The target is a DUF7689 domain-containing protein from the Terrabacteria group.

Target sequence: MNGRLEYRKLLRFPNLENTEYEVTSEETVDYNCFAFVAGEEDCRWDPVDPDGYWPDGVPRELTLDAFIKAYQTIGYECCDNGEIEPGFQKIAIYTYNGEPQHAAIQEENGMWKSKLGDWEDIQHELKGLENPNYYGVVQQILKRPVNLLK

Starting minibinder sequence: DFEERREEMRNELIEEFAETLRELREAQASGDEEEAKALRRALRAMYRTFRQNFMSPPESMKAAIRSLR

Co-folded model of the target and the binder:
Amino acid sequence: MNGRLEYRKLLRFPNLENTEYEVTSEETVDYNCFAFVAGEEDCRWDPVDPDGYWPDGVPRELTLDAFIKAYQTIGYECCDNGEIEPGFQKIAIYTYNGEPQHAAIQEENGMWKSKLGDWEDIQHELKGLENPNYYGVVQQILKRPVNLLK
Amino acid sequence: DFEERREEMRNELIEEFAETLRELREAQASGDEEEAKALRRALRAMYRTFRQNFMSPPESMKAAIRSLR
Repeated sequence: MNGRLEYRKLLRFPNLENTEYEVTSEETVDYNCFAFVAGEEDCRWDPVDPDGYWPDGVPRELTLDAFIKAYQTIGYECCDNGEIEPGFQKIAIYTYNGEPQHAAIQEENGMWKSKLGDWEDIQHELKGLENPNYYGVVQQILKRPVNLLK
Repeated sequence: DFEERREEMRNELIEEFAETLRELREAQASGDEEEAKALRRALRAMYRTFRQNFMSPPESMKAAIRSLR
């Protein structure tokens, strides 16, 4: 794989060509971005589709509050910045008009990785995927302690 | 122009979804379970395509997807 995103996909991300990025997987429908940042590659996290995984007791809604609650079930809490913080794992939720559209997880080097829906995994800069007319903007950062002994 | 074409494609997918949902209703009414299963799969794929390309699904589409249990 040459690590480059197809041109038709790049059109969705006006910032991406001016940033560092690398495609890191094949396309698959087996997981979406929300499952990916939870560490899952064999299911989709989806509050609408009843066949999609969604944590018990969390409202099945496409709302920022519901998504925050979903990630809280796996140890995340709201955080006000995406800077590297030793001892913590961070994720970001992107919203389009307040509705969650995308999520990414921070790597140790300060780059981010995410799943582009049914498309590929990609390593990118946090704001490299922002588009007010598509994924929207980074709206919420969450963090959890990195567990050395699960 | 580009935005106009995107809106046309969005509306085309909404129309295709509605037609496929109608076909599912017909298959259910006739007891054709293999066809119904295929149509449910197609509706979920259209939902994913909608999320991928056009962001927020209409409430009618979400309601239909929720009902596929």

All structures and binding outcomes here are computed estimates, and none has been measured.

## Q52E

Gln52, on the binder's second helix, hydrogen-bonds to the target's Tyr134 and the backbone of Leu116 and Asp118, and rests against Gly117 and Trp119. The Q52E mutant shows a predicted loss in affinity. Glu52 forms a salt bridge with the target's Arg44 but gives up the hydrogen bonds, probably because a carboxylate cannot donate them as an amide can.

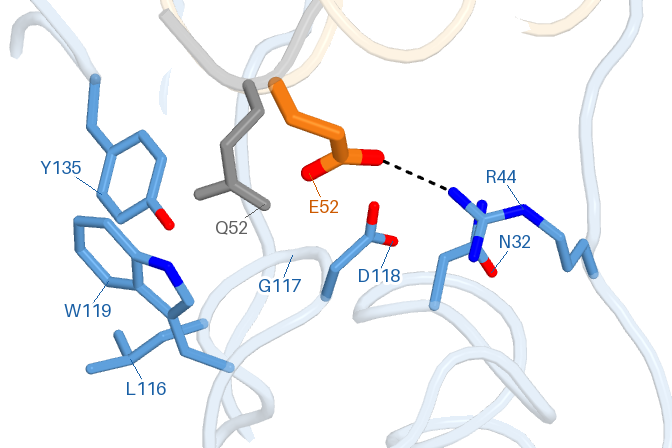
Q52E beside the target's Arg44, Leu116, Asp118 and Trp119, with the old side chain gray, the new one orange and target residues blue. In every panel, a dashed line is a polar contact in that particular model; only those that persist from model to model count as bonds in the text.

## S56E+R66W

The binder's loop residue Ser56 hydrogen-bonds to the target's Glu99, while Arg66, on the third helix, touches the target's Val48 and bonds to the Arg60 backbone. With S56E+R66W, predicted affinity worsens sharply. No reliable binding arrangement emerges. Repulsion between Glu56 and Glu99 is plausible, but the two substitutions cannot be judged separately.

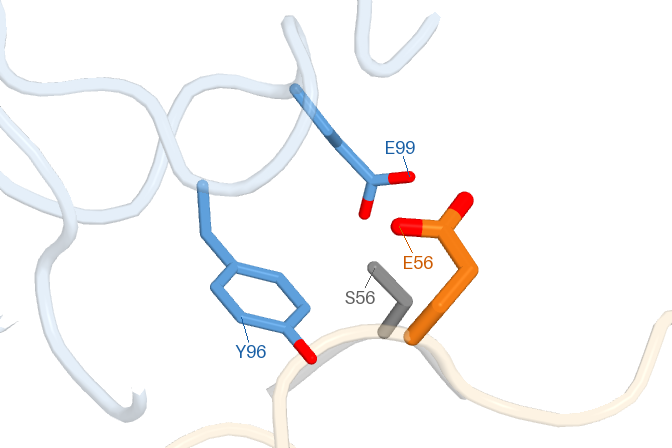
S56E near the target's Tyr96 and Glu99, with the mutant laid onto the earlier pose.

## R44K+Q52L

The binder's Arg44, on the second helix, forms salt bridges with the target's Asp49 and Asp51, and Gln52 makes the hydrogen bonds described above. The R44K+Q52L mutant probably binds less strongly, according to the model. Lys44 keeps the salt bridges, whereas Leu52 only leans on the target's Trp119. The missing amide is the likelier cause, though it is not isolated here.

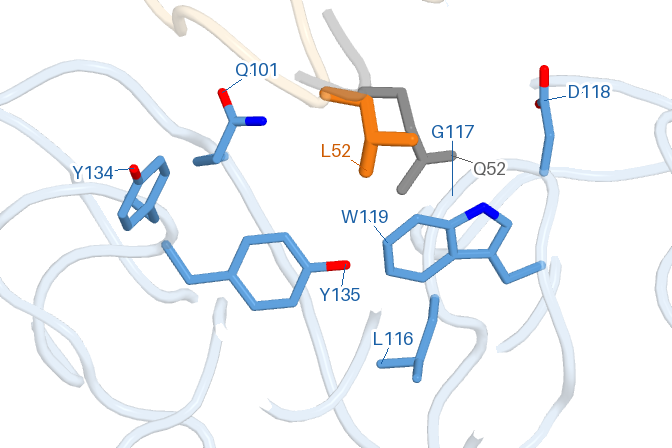
Q52L near the target's Leu116, Asp118, Trp119 and Tyr134.

## R51W

Arg51, on the binder's second helix, only grazes the target's Phe34, Asp46, Leu62, Pro100 and Gln101. Judged against the starting design, the R51W mutant's predicted hold is firmer, and the substitution is carried forward. Trp51 packs against Phe34 and Leu62 and hydrogen-bonds to Gln101. A broad aromatic ring seems to suit this partly nonpolar patch better than a flexible, charged chain.

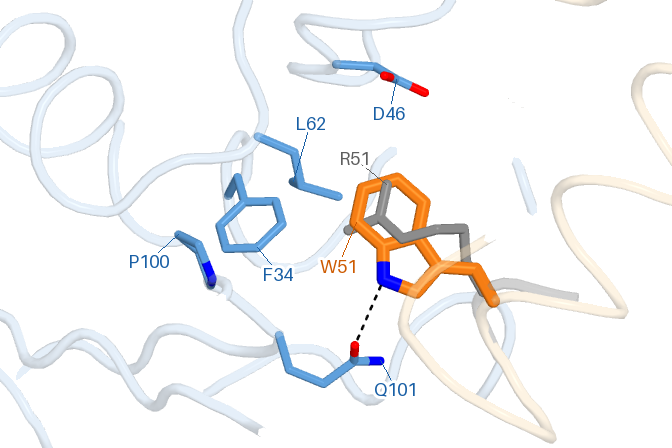
R51W among the target's Phe34, Asp46, Leu62, Pro100 and Gln101.

## W51K+S56H

This mutant replaces the binder's Trp51, which lies against the target's Phe34 and Leu62, and Ser56, the partner of the target's Glu99. W51K+S56H is predicted to be weaker than the best design so far. Lys51 pairs with the target's Asp46, which loses contact with the binder's Tyr47, and His56 settles against the target's Tyr96, Asn133 and Tyr134. The lost aromatic packing may outweigh these new contacts, but either substitution could be responsible.

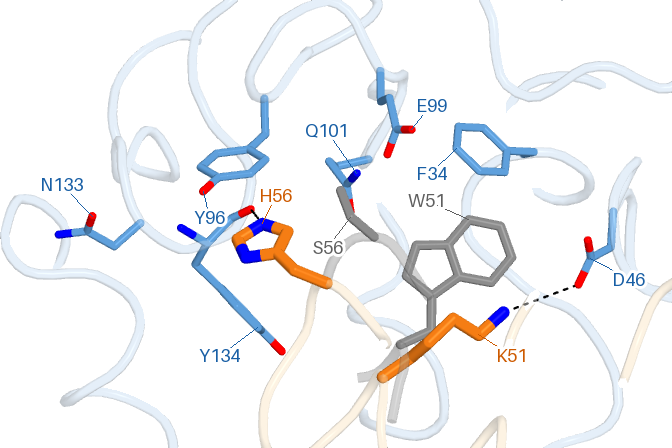
W51K+S56H near the target's Phe34, Asp46, Tyr96, Glu99 and Tyr134.

## L68F

Leu68, near the binder's C-terminus, only brushes the target's Pro50. Introducing L68F leaves predicted affinity about unchanged, and leucine stays. Phe68 is just as loosely associated with Pro50, so the ring apparently finds little surface to bury.

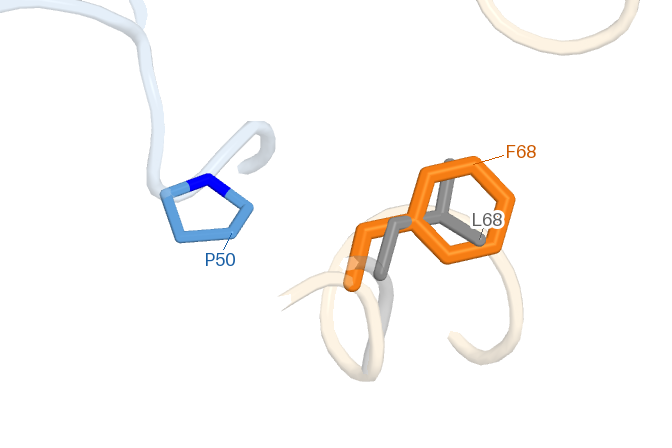
L68F beside the target's Pro50.

## T49K

Thr49 lies on the binder's second helix but makes no lasting contact with the target. The T49K mutant shows essentially no change in computed affinity and is not kept. Lys49 also finds no partner, which probably explains why the added charge matters so little.

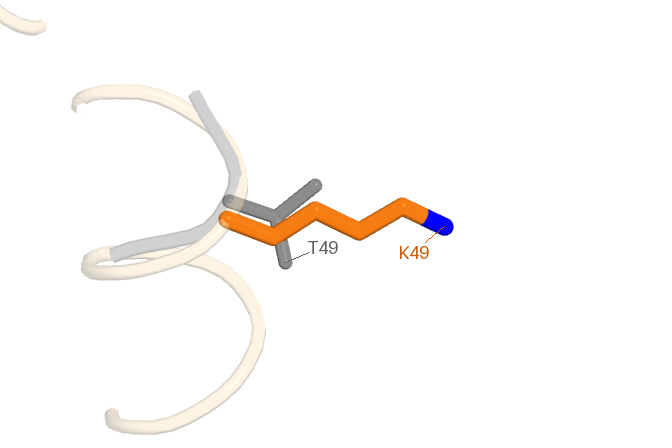
T49K, with no target residue close enough to be drawn.

## N53E+K62I

Asn53, on the binder's second helix, hydrogen-bonds to the target's Arg12. Lys62, on the third helix, touches the target's Val48 and pairs with Glu99. With N53E+K62I, predicted affinity improves, and both substitutions join R51W in the best design so far.

Glu53 keeps a backbone hydrogen bond to Arg12 and adds a salt bridge, while Ile62 retains only the Val48 contact. The binder's Arg66 now bonds to the backbone of the target's Pro47 and Arg60, and Trp51 loses touch with the target's Phe34 and Gln101. An acid facing arginine and a hydrocarbon facing valine are both good matches, so either could account for the gain.

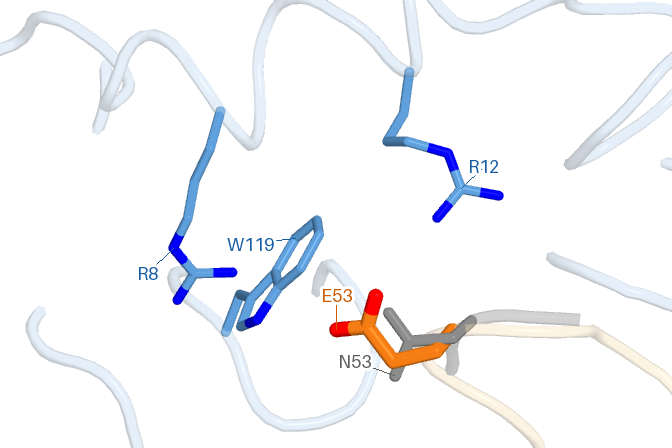
N53E near the target's Arg8, Arg12 and Trp119.

## R6K

Arg6, on the binder's first helix, sits close to the like charge of the target's Arg12. The R6K mutant is expected to bind about as strongly, so arginine remains. Lys6 puts a positive charge in the same neighborhood, presumably preserving any repulsion.

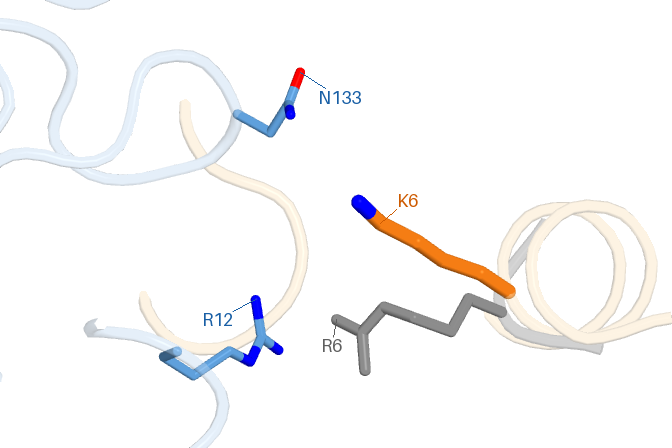
R6K near the target's Arg12 and Asn133.

## R48W

Arg48, on the binder's second helix, lies against the target's Val29, Arg44 and Asp118, pairing with the aspartate while sitting near the arginine's like charge. Judged against the best design so far, the R48W mutant's predicted hold is neither firmer nor looser, and it is set aside. Trp48 still covers Val29 and Arg44. Losing a salt bridge and relieving a repulsion may roughly cancel.

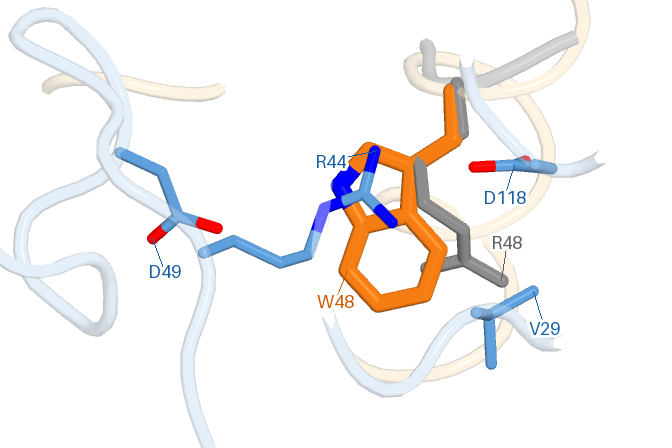
R48W among the target's Val29, Arg44, Asp49 and Asp118.

## M55W

Met55, in the loop after the binder's second helix, nestles against the target's Tyr96, Gln101, Asn133 and Tyr134. M55W is predicted to be weaker than the best design so far. Trp55 keeps Tyr96 and hydrogen-bonds to the Asn133 backbone, but loses Gln101 and Tyr134. The rigid ring probably cannot follow this surface as flexible methionine does.

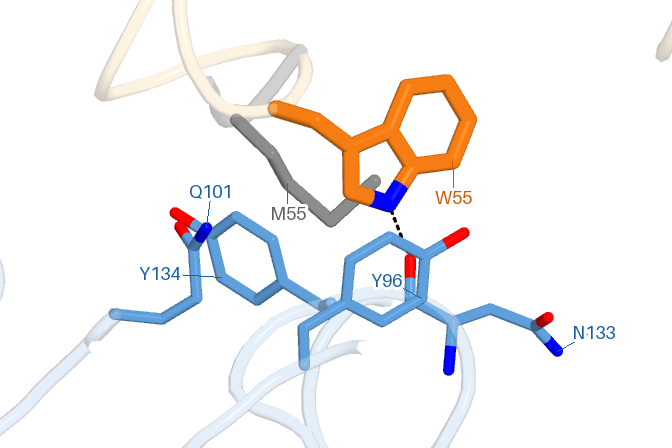
M55W among the target's Tyr96, Gln101, Asn133 and Tyr134.

## R48M

The binder's Arg48, which spans the target's Val29, Arg44 and Asp118, now becomes methionine. Introducing R48M decreases predicted affinity. Met48 touches only the target's Arg44. Tryptophan also gave up the salt bridge but still reached Val29, which suggests that this position needs a side chain large enough to cover the patch.

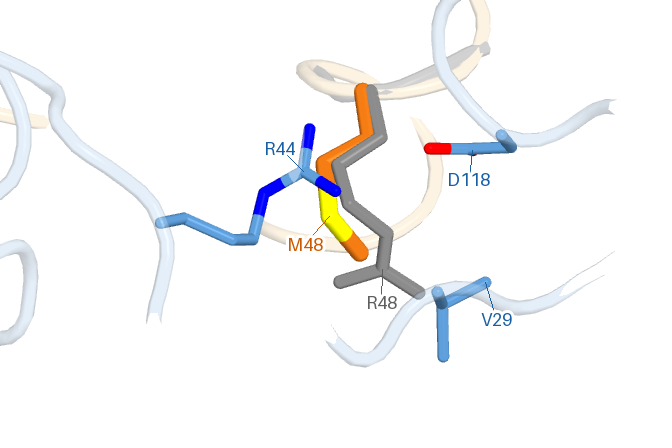
R48M near the target's Val29, Arg44 and Asp118.

## M55Q

Glutamine, similar in length but polar, replaces the binder's Met55 where it meets the target's Tyr96, Gln101, Asn133 and Tyr134. The M55Q mutant shows a large predicted loss in affinity. The binder shifts, Gln55 leaves the tyrosines for the target's Arg12 and Asn133, and the binder's Arg44 loses its salt bridge to the target's Asp51. Nonpolar packing at position 55 thus appears to help seat the whole binder.

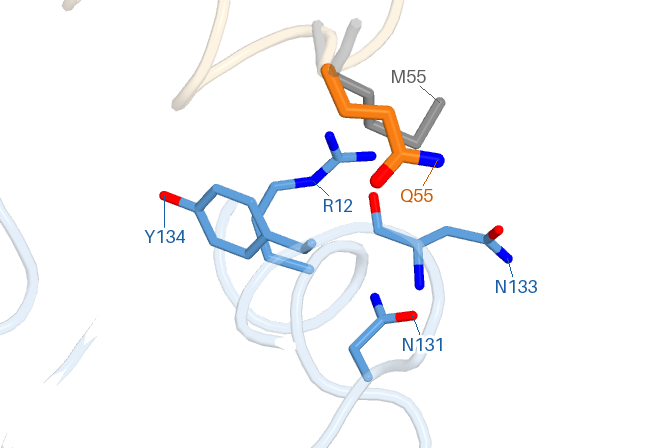
M55Q near the target's Arg12, Asn133 and Tyr134, with the earlier binder laid onto the new pose.

## S56H

In the best design so far, the binder's Ser56 hydrogen-bonds to the target's Glu99 and Gln101. With S56H alone, predicted affinity improves, and the substitution is carried forward. His56 loses Gln101 but both bonds to Glu99 and packs against it, so the ring probably adds contact while remaining a hydrogen-bond donor. This points to W51K as the liability in the earlier pair, although positions 53 and 62 have since changed.

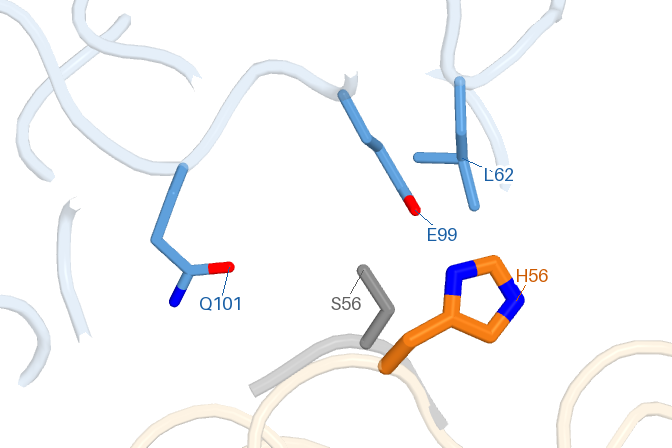
S56H near the target's Leu62, Glu99 and Gln101.

## R6L+M55G

The binder's Arg6 sits near the target's Arg12, and Met55 lies against the target's Tyr96, Asn133 and Tyr134. The R6L+M55G mutant is expected to bind less strongly. Leu6 removes the like charge and scarcely reaches Arg12, while Gly55 only skims the target's Gln101. Given the other substitutions at position 55, lost methionine packing is the likely cause, though it could mask an effect of R6L.

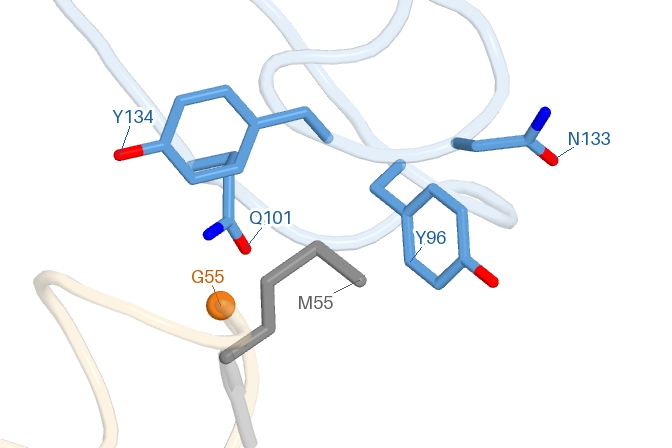
M55G near the target's Tyr96, Gln101, Asn133 and Tyr134.

## R44Y+Y47V

On the binder's second helix, Arg44 pairs with the target's Asp49 and Asp51, and Tyr47 hydrogen-bonds to the target's Asp46 and touches Val48. Judged against the best design so far, the R44Y+Y47V mutant's predicted hold is much looser. Tyr44 lies along the target's Val48, Asp49 and Pro50 without salt bridges, and Val47 makes no lasting contact. The binder shifts, pulling Trp51 off the target's Leu62. Polar anchors to this acidic loop seem important, although their separate contributions are unknown.

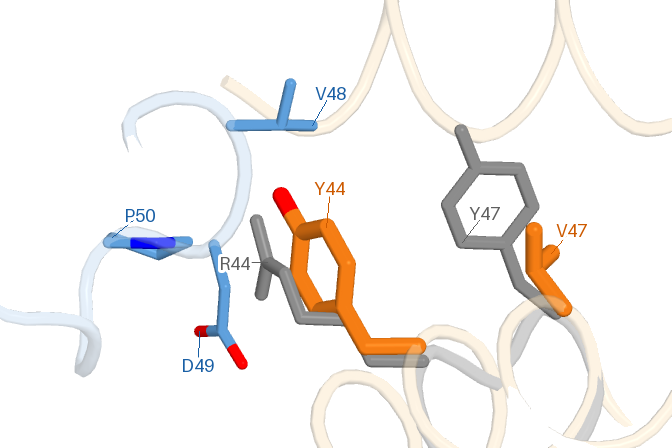
R44Y+Y47V beside the target's Val48, Asp49 and Pro50, with the earlier binder laid onto the new pose.

## The best design overall

The best design carries R51W+N53E+S56H+K62I. It is predicted to bind far more strongly than the starting design, and its interface is modelled with confidence.

Final sequence: DFEERREEMRNELIEEFAETLRELREAQASGDEEEAKALRRALRAMYRTFWQEFMHPPESMIAAIRSLR

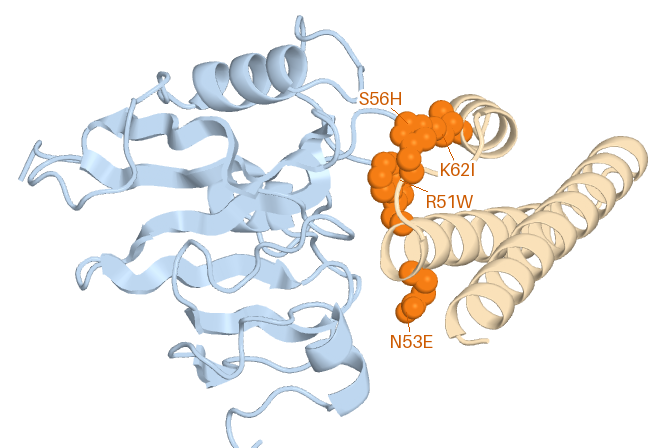
The final complex, with the target pale blue, the binder pale orange and side chains that differ from the start as orange spheres.

## What this target wants

The predictions favor an interface carried by the binder's second helix and the loop after it. Along that helix, they favor a positive charge at position 44 for the target's Asp49 and Asp51, tyrosine at 47 for Asp46, and a large side chain at 48, arginine or tryptophan, that reaches Val29. Position 51 suits tryptophan against the target's Leu62, and 52 suits glutamine, whose amide can bond to the target's backbone. In the loop, flexible, nonpolar Met55 fits the target's Tyr96 and Tyr134, and His56 complements Glu99.

The binder's Glu53, facing the target's Arg12, and Ile62, on the target's Val48, are favored as a pair. The binder's Ile65 and Arg66 also rest on Val48. The single substitutions tried at binder positions 6, 49 and 68 make little predicted difference.

The predictions argue against replacing the binder's Gln52 with an acidic or purely nonpolar residue, making position 55 bulky, polar or tiny, shrinking 48 to methionine, or removing Arg44 and Tyr47 together. An acid facing the target's Glu99 is also suspect. A new salt bridge is no guarantee of a predicted gain when it costs existing hydrogen bonds or packing.